Shaping a minibinder against a LexA family protein

This site on a LexA family protein from Tepidiforma poses a mixed chemical problem. Aromatic and aliphatic side chains lie among hydroxyls, backbone amides and charged groups, so a binder must cover greasy surface without leaving buried polar atoms unpaired.

Target sequence: MRPLVSDLELLRAIAAHIEEHGVPPTYRELAQRVGIRHVSVAFYGTCRLIDRGWVRMAWFARSRAIRITDAGRAALDSATPAEVTA

Starting binder, 91 residues: MKVDVWIDEDDIFYIKVDDYVFAMPLDGDKAVLFHGDKFRYLSREEFERIIKEVAKKLGIEIDDFSELTEEDAEKIMKYILENYKDYIINQ

Modelled complex:
């Protein structure tokens, strides 16, 4: 049985959803994207990203409140493999 | 003090009071309390116990949370934030 998705993989999934759809994911969409069965697990995982400073919540929004911070964008850029020229 | 209560499309129950947000996923076992850039967890059982204690102080009968009116929920949550704020936020 494989472990749950890492914090970085969760952040990547949020960013990919935004790129594909132009809006942040719901927690159900996020869970589906990373293979998590329970919405609560995706929600608590997103709380870990808040603790890292990678994500903030836009509380004036009643849904799709996830926002990637500048620190989150920096973490994604650092984790992107450098292009390798053979 | 303004109280907003809603359930989003992910079945997460929210109570927003000023700049405090309680979030309770209906399939979860803990609520999350947000204030600014900080958050902390509160067990579902502890959250429900506090609500029942406050309802008792306010003379509000709760046999079943599904029967709680929006007006009564607002009174309870306003009391909680006025009287239990330090406990909830600083624990």
């Amino acid at each position: 049985m494989r472990p749950l998705v890492s914090d970085l993989e969760l952040l990547r999934a949020i960013a990919a959803h935004i790129e594909e759809h132009g809006v942040p994911p719901t927690y159900r969409e996020l869970a589906q994207r990373v293979g998590i069965r329970h919405v609560s697990v995706a929600f608590y995982g997103t709380c870990r990203l808040i603790d890292r400073g990678w994500v903030r919540m836009a509380w004036f929004a009643r849904s799709r409140a996830i926002r990637i911070t500048d620190a989150g964008r920096a973490a994604l850029d650092s984790a992107t493999p450098a292009e390798v020229t053979a | 003090m303004k109280v907003d209560v809603w359930i989003d499309e992910d079945d997460i129950f929210y109570i927003k009071v000023d700049d405090y947000v309680f979030a309770m996923p209906l399939d979860g076992d803990k609520a999350v309390l947000f204030h600014g850039d900080k958050f902390r967890y509160l067990s579902r059982e502890e959250f429900e116990r506090i609500i029942k204690e406050v309802a008792k102080k306010l003379g509000i009968e709760i046999d079943d949370f599904s029967e709680l009116t929006e007006e009564d929920a607002e009174k309870i949550m306003k009391y909680i934030l006025e009287n239990y704020k330090d406990y909830i936020i600083n624990q």

All structures and changes in binding described here are computed, not measured in a laboratory.

The starting binder lays a beta sheet across the target's Phe43, Tyr44, Cys47 and Trp59, while its loops reach toward the target's Tyr27, Ser40 and Asp51. Each variant carries substitutions in the binder and is compared with the baseline, the best design up to that point.

1. Asp4 to Asn, Ile12 to Leu and Phe39 to Met together leave predicted affinity about the same. Leu12 and Met39 preserve the old hydrophobic contacts, while neutral Asn4 gives up a salt bridge to the target's Arg62. Nearby packing shifts from the target's Trp59 and Arg62 toward its Phe60, which may compensate. The starting design remains the baseline.

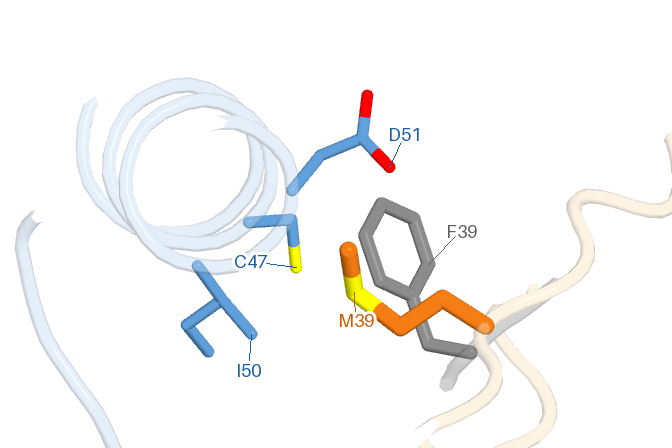
Phe39 to Met beside the target's Cys47, Ile50 and Asp51, with the old side chain gray, the new one orange and target residues blue. Throughout, dashed lines are the polar contacts of just the one model drawn; the text counts only contacts that most of the models share.

2. With Pro25 to Asn, Phe39 to Leu and Tyr41 to Leu, predicted binding is weaker. Leu39 keeps the partners of Phe39, and Tyr41 had only grazed the target. The likelier cause is position 25, on a strand: proline rests against the target's Ser40, Phe43 and Tyr44, whereas polar asparagine leaves both aromatic rings.

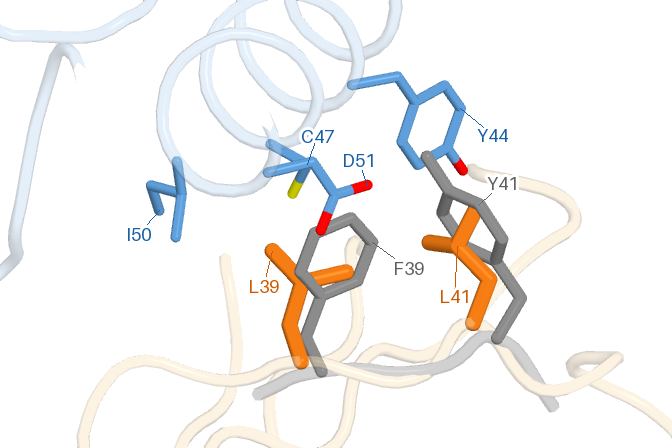
Phe39 to Leu and Tyr41 to Leu, with the target's Tyr44, Cys47, Ile50 and Asp51.

3. Combining Asp8 to Glu, Pro25 to Gly and Asp29 to Glu is expected to reduce affinity. Glycine has no side chain to replace the proline ring, and the binder's Asp10 loses its hydrogen bonds to the backbone of the target's Tyr27 and Arg28. New contacts, including Glu8 against the target's Ser63, apparently fall short of compensating.

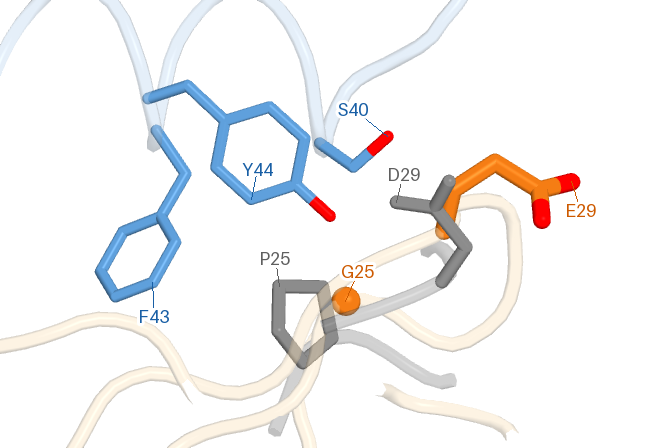
Pro25 to Gly and Asp29 to Glu, with the target's Ser40, Phe43 and Tyr44.

4. Predicted affinity is lower for Asp27 to Gly, Phe34 to Tyr and Asp37 to Asn. From its loop, Asp27 hydrogen-bonds to the target's Ser40 side chain and the backbone of Val39 and Ser40, all of which glycine forfeits. Tyr34 also trades the target's Phe43 for Ile50, so either change could be responsible. Position 37 stays peripheral.

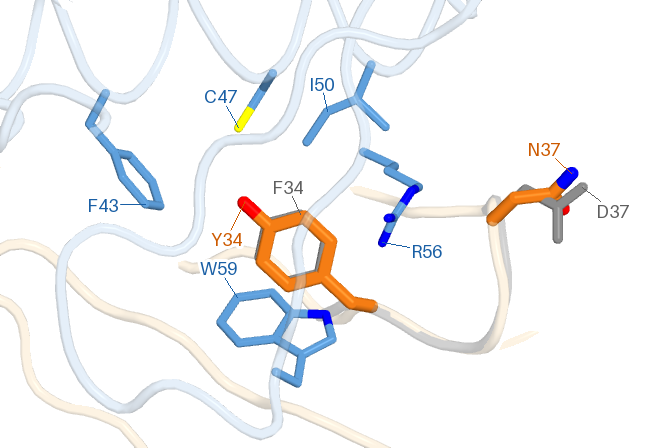
Phe34 to Tyr and Asp37 to Asn, with the target's Phe43, Cys47, Ile50, Arg56 and Trp59.

5. Val17 to Ala, on its own, makes predicted binding stronger and becomes the baseline. Neither side chain at this strand position makes lasting contact with the target, so the contacts do not explain the gain. A smaller residue might let the sheet settle differently.

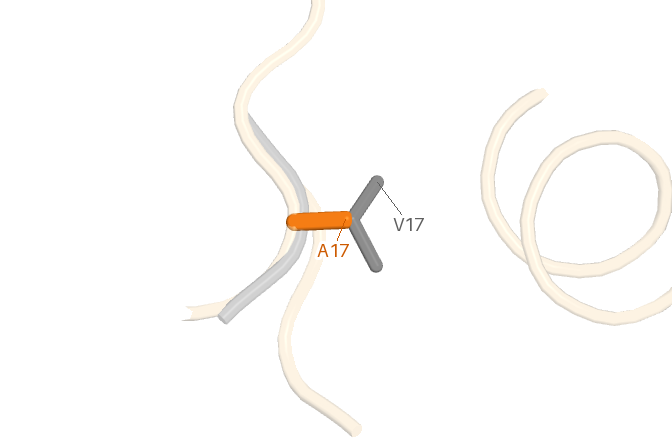
Val17 to Ala, with no target residue near enough to show.

6. For Asp8 to Pro, Val21 to Ile and Phe39 to Tyr, predicted affinity is lower. Tyr39 keeps the old packing and adds hydrogen bonds to the target's Asp51 and Cys47 backbone, and Ile21 still meets the target's Trp59. However, the binder's Glu9, next to the new proline, loses its bond to the target's Ser63, and the binder's Lys16 leaves Trp59. Extra hydrogen bonds do not guarantee a net gain.

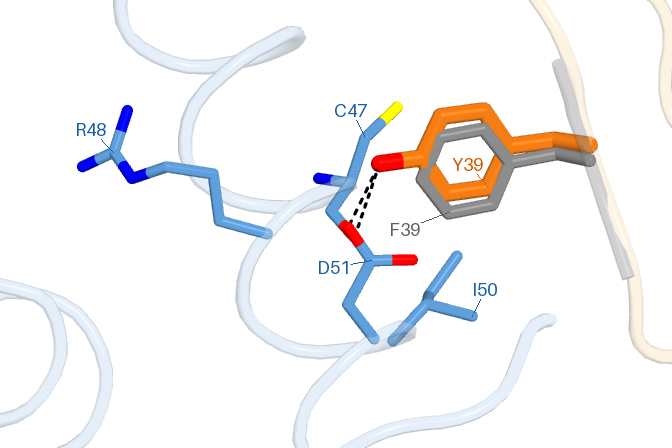
Phe39 to Tyr, with the target's Cys47, Arg48, Ile50 and Asp51.

7. Ile12 to Leu, Val21 to Ala and Phe34 to Tyr give much weaker predicted binding. Phe34 spans the target's Phe43, Cys47, Ile50 and Trp59, but tyrosine keeps only the last two, perhaps because its hydroxyl sits poorly on this nonpolar patch. Leu12 and Ala21 retain their partners, though the binder's Tyr14 slips off Trp59. The three effects cannot be separated.

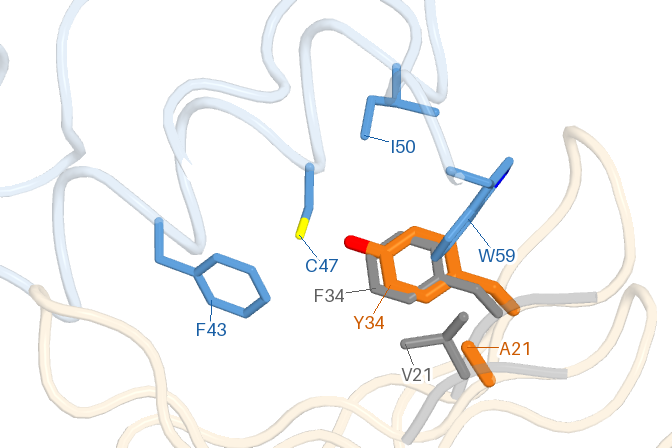
Phe34 to Tyr and Val21 to Ala, with the target's Phe43, Cys47, Ile50 and Trp59.

8. Pro25 to Asp alone is expected to reduce affinity greatly. Aspartate abandons the target's Phe43 and Tyr44, and the binder's nearby Asp27 loses its hydrogen bonds to the target's Val39 and Ser40. This isolated change suggests that proline both supplies a nonpolar contact and positions the following loop.

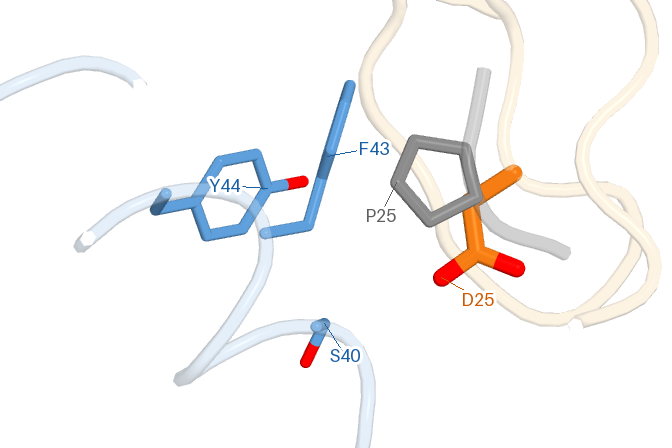
Pro25 to Asp, with the target's Ser40, Phe43 and Tyr44.

9. Predicted binding is essentially unchanged by Asp4 to Lys, Val32 to Pro and Phe39 to Leu. Lys4 removes the salt bridge to the target's Arg62, Pro32 lets go of the target's Tyr44, and Leu39 no longer reaches its Ile50. Pro32 still covers the target's Phe43 and Cys47, which may be what counts. The baseline stands.

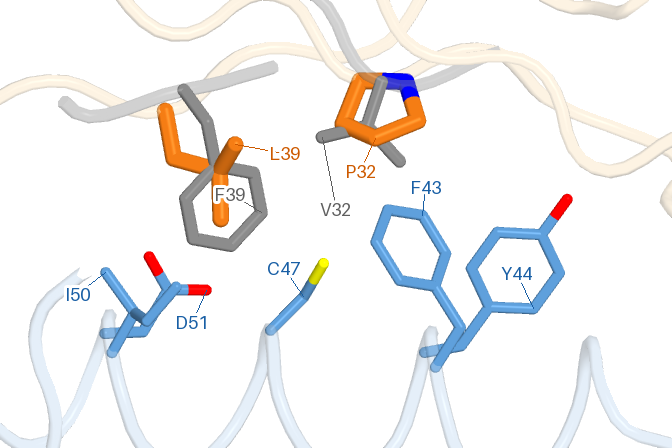
Val32 to Pro and Phe39 to Leu, with the target's Phe43, Tyr44, Cys47, Ile50 and Asp51.

10. Asp4 to Ser, Phe39 to Pro and Ile62 to Leu yield higher predicted affinity, and all three enter the baseline. The contacts offer no explanation: Ser4 drops the salt bridge to the target's Arg62, Pro39 keeps the target's Cys47 and Asp51 but loses Ile50, and Leu62 lies away from the interface. Proline may stiffen its loop, but no single substitution can be credited.

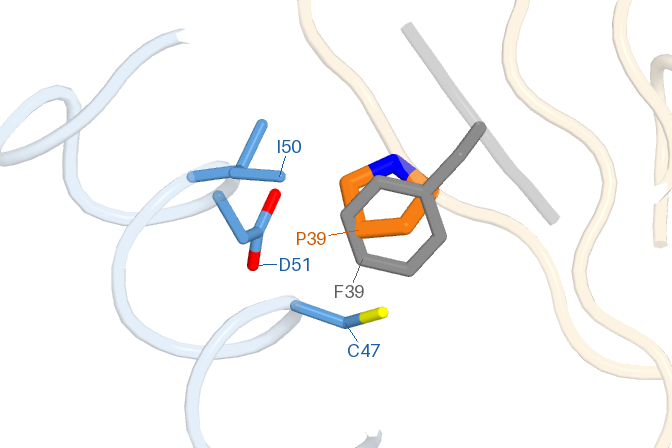
Phe39 to Pro, with the target's Cys47, Ile50 and Asp51.

11. With Asp10 to Thr, Asp27 to Ser, Asp29 to Glu and Tyr41 to Val, predicted affinity is far lower. Thr10 still touches the target but no longer bonds to the backbone of its Tyr27 and Arg28. Ser27 loses the bonds to the target's Val39 and Ser40, and the backbone bond from position 29 to the target's Tyr44 also goes. Carboxylates are good acceptors for exposed backbone amides, and small alcohols seem poor replacements here.

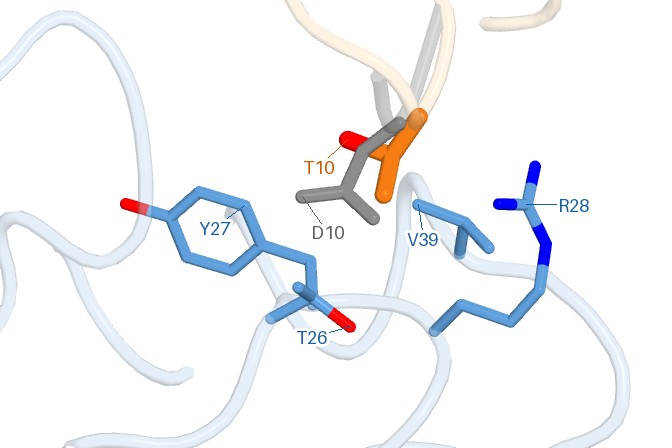
Asp10 to Thr, with the target's Thr26, Tyr27, Arg28 and Val39.

12. Arg44 to Lys leaves predicted affinity about level and is not adopted. This position on the binder's first helix keeps its positive charge and engages the target in neither form.

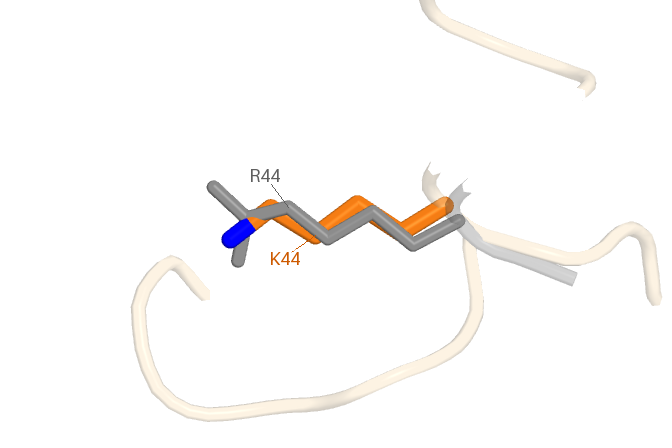
Arg44 to Lys, with no target residue within drawing range.

13. Glu9 to Arg, Val21 to Glu and Pro39 to Tyr are together expected to reduce affinity sharply. Arg9 brings positive charge close to the target's Arg64, and Glu21 replaces valine's hydrophobic contact with the target's Trp59 with a glancing one. Tyr39 again forms its hydrogen bonds, but the binder's Phe34 loses the target's Cys47 and Ile50. Repulsion and lost packing plausibly both contribute.

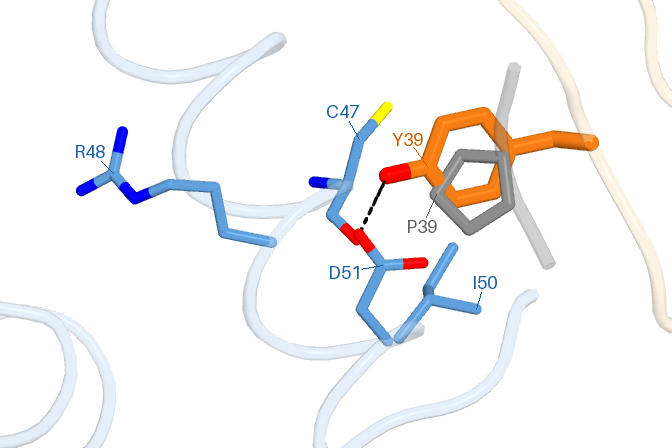
Pro39 to Tyr, with the target's Cys47, Arg48, Ile50 and Asp51.

14. Asp37 to His makes little difference to predicted binding, so aspartate stays. Both side chains merely brush the target's Ile50 from a loop at the rim, where charge seems unimportant.

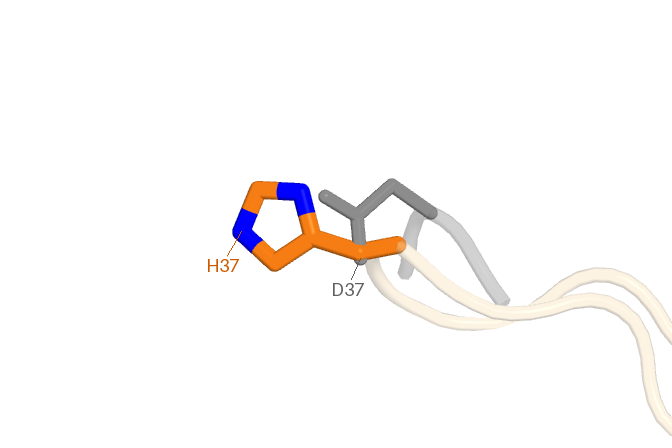
Asp37 to His, with no target residue close enough to appear.

15. Predicted binding is weaker with Ile12 to Leu, Pro25 to Ile and Lys30 to Glu. Positions 12 and 30 keep their contacts. Ile25 leans on the target's Val39 and Ser40, away from Phe43 and Tyr44, and the binder's Asp27 loses its hydrogen bonds. Hydrophobicity alone thus seems insufficient at position 25, where proline's shape probably matters.

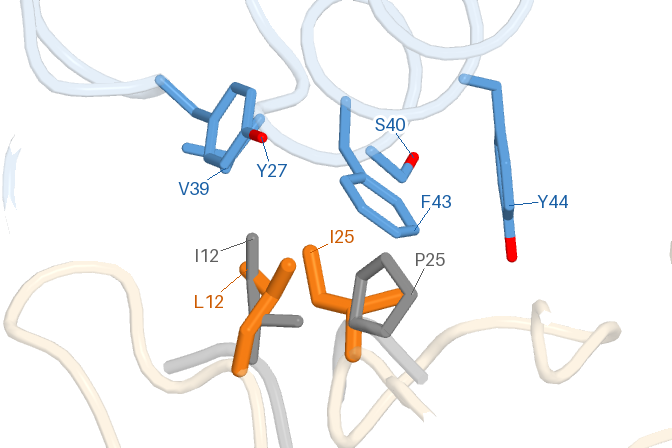
Pro25 to Ile and Ile12 to Leu, with the target's Tyr27, Val39, Ser40, Phe43 and Tyr44.

16. Ile12 to Phe has no clear effect on predicted affinity and is not kept. The ring holds isoleucine's contacts with the target's Tyr27 and Phe43 and adds Val39. This strand position apparently has room for a larger hydrophobe without profiting from it.

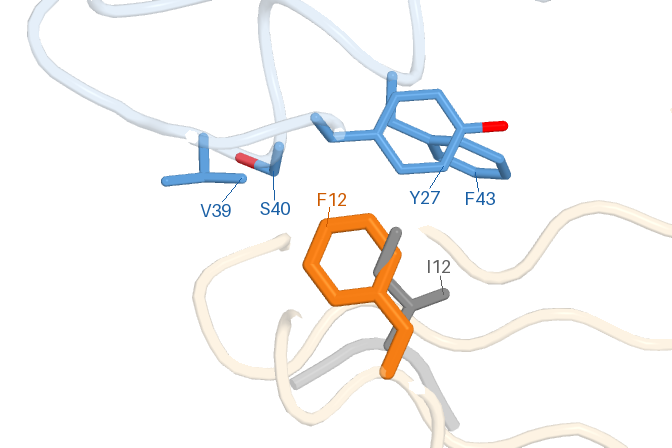
Ile12 to Phe, with the target's Tyr27, Val39, Ser40 and Phe43.

17. With Asp29 to Glu alone, predicted binding holds steady, as does the baseline. The hydrogen bond to the target's Tyr44 comes from the binder's backbone and survives the longer side chain. The losses in variants 3 and 11 therefore probably stem from the accompanying substitutions.

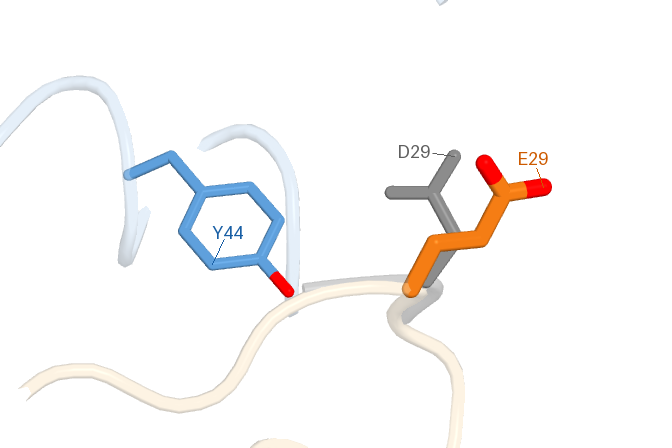
Asp29 to Glu, with the target's Tyr44.

18. Tyr20 to Phe, Leu33 to Ile, Ser66 to Ile and Ile80 to Leu are expected to enhance affinity, and all are carried forward. None of these positions holds a steady contact with the target before or after. Better internal packing could support the binding sheet, but the contacts neither show this nor single out a substitution.

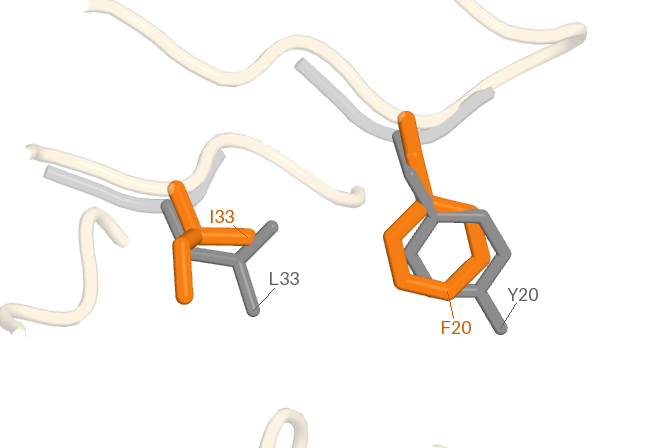
Tyr20 to Phe and Leu33 to Ile, with no target residue near enough to draw.

Variant 18 is the best design overall and also carries the substitutions from variants 5 and 10. Its interface is modelled with confidence, and its predicted affinity is much higher than that of the starting binder.

Final sequence: MKVSVWIDEDDIFYIKADDFVFAMPLDGDKAVIFHGDKPRYLSREEFERIIKEVAKKLGIELDDFIELTEEDAEKIMKYLLENYKDYIINQ

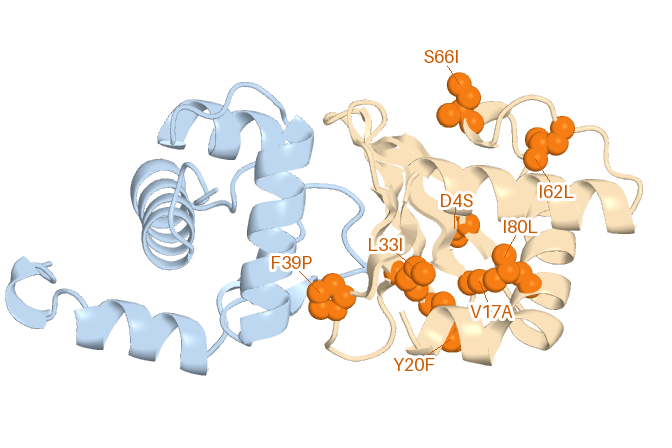
The final complex, with the target pale blue, the binder pale orange and side chains that differ from the start as orange spheres.

The predictions favor a nonpolar sheet over the target's Phe43, Tyr44, Cys47 and Trp59. On the binder, that means proline at 25, the best-supported requirement, with phenylalanine at 34 and hydrophobic side chains at 12, 21 and 32. They also favor keeping aspartates at binder positions 10 and 27, which bond to the target's backbone at Tyr27 and Arg28 and at Val39 and Ser40.

Avoid replacing the binder's Pro25, especially with aspartate. Tyrosine at 34 or 39, arginine at 9 and glutamate at 21 also accompany weaker predicted binding, though only ever in combinations. The salt bridge from position 4 appears dispensable, and positions 29 and 37 tolerate the changes tried. With the central contacts intact, the predictions favor exploring the rim and supporting fold, since every gain here includes a substitution away from the interface.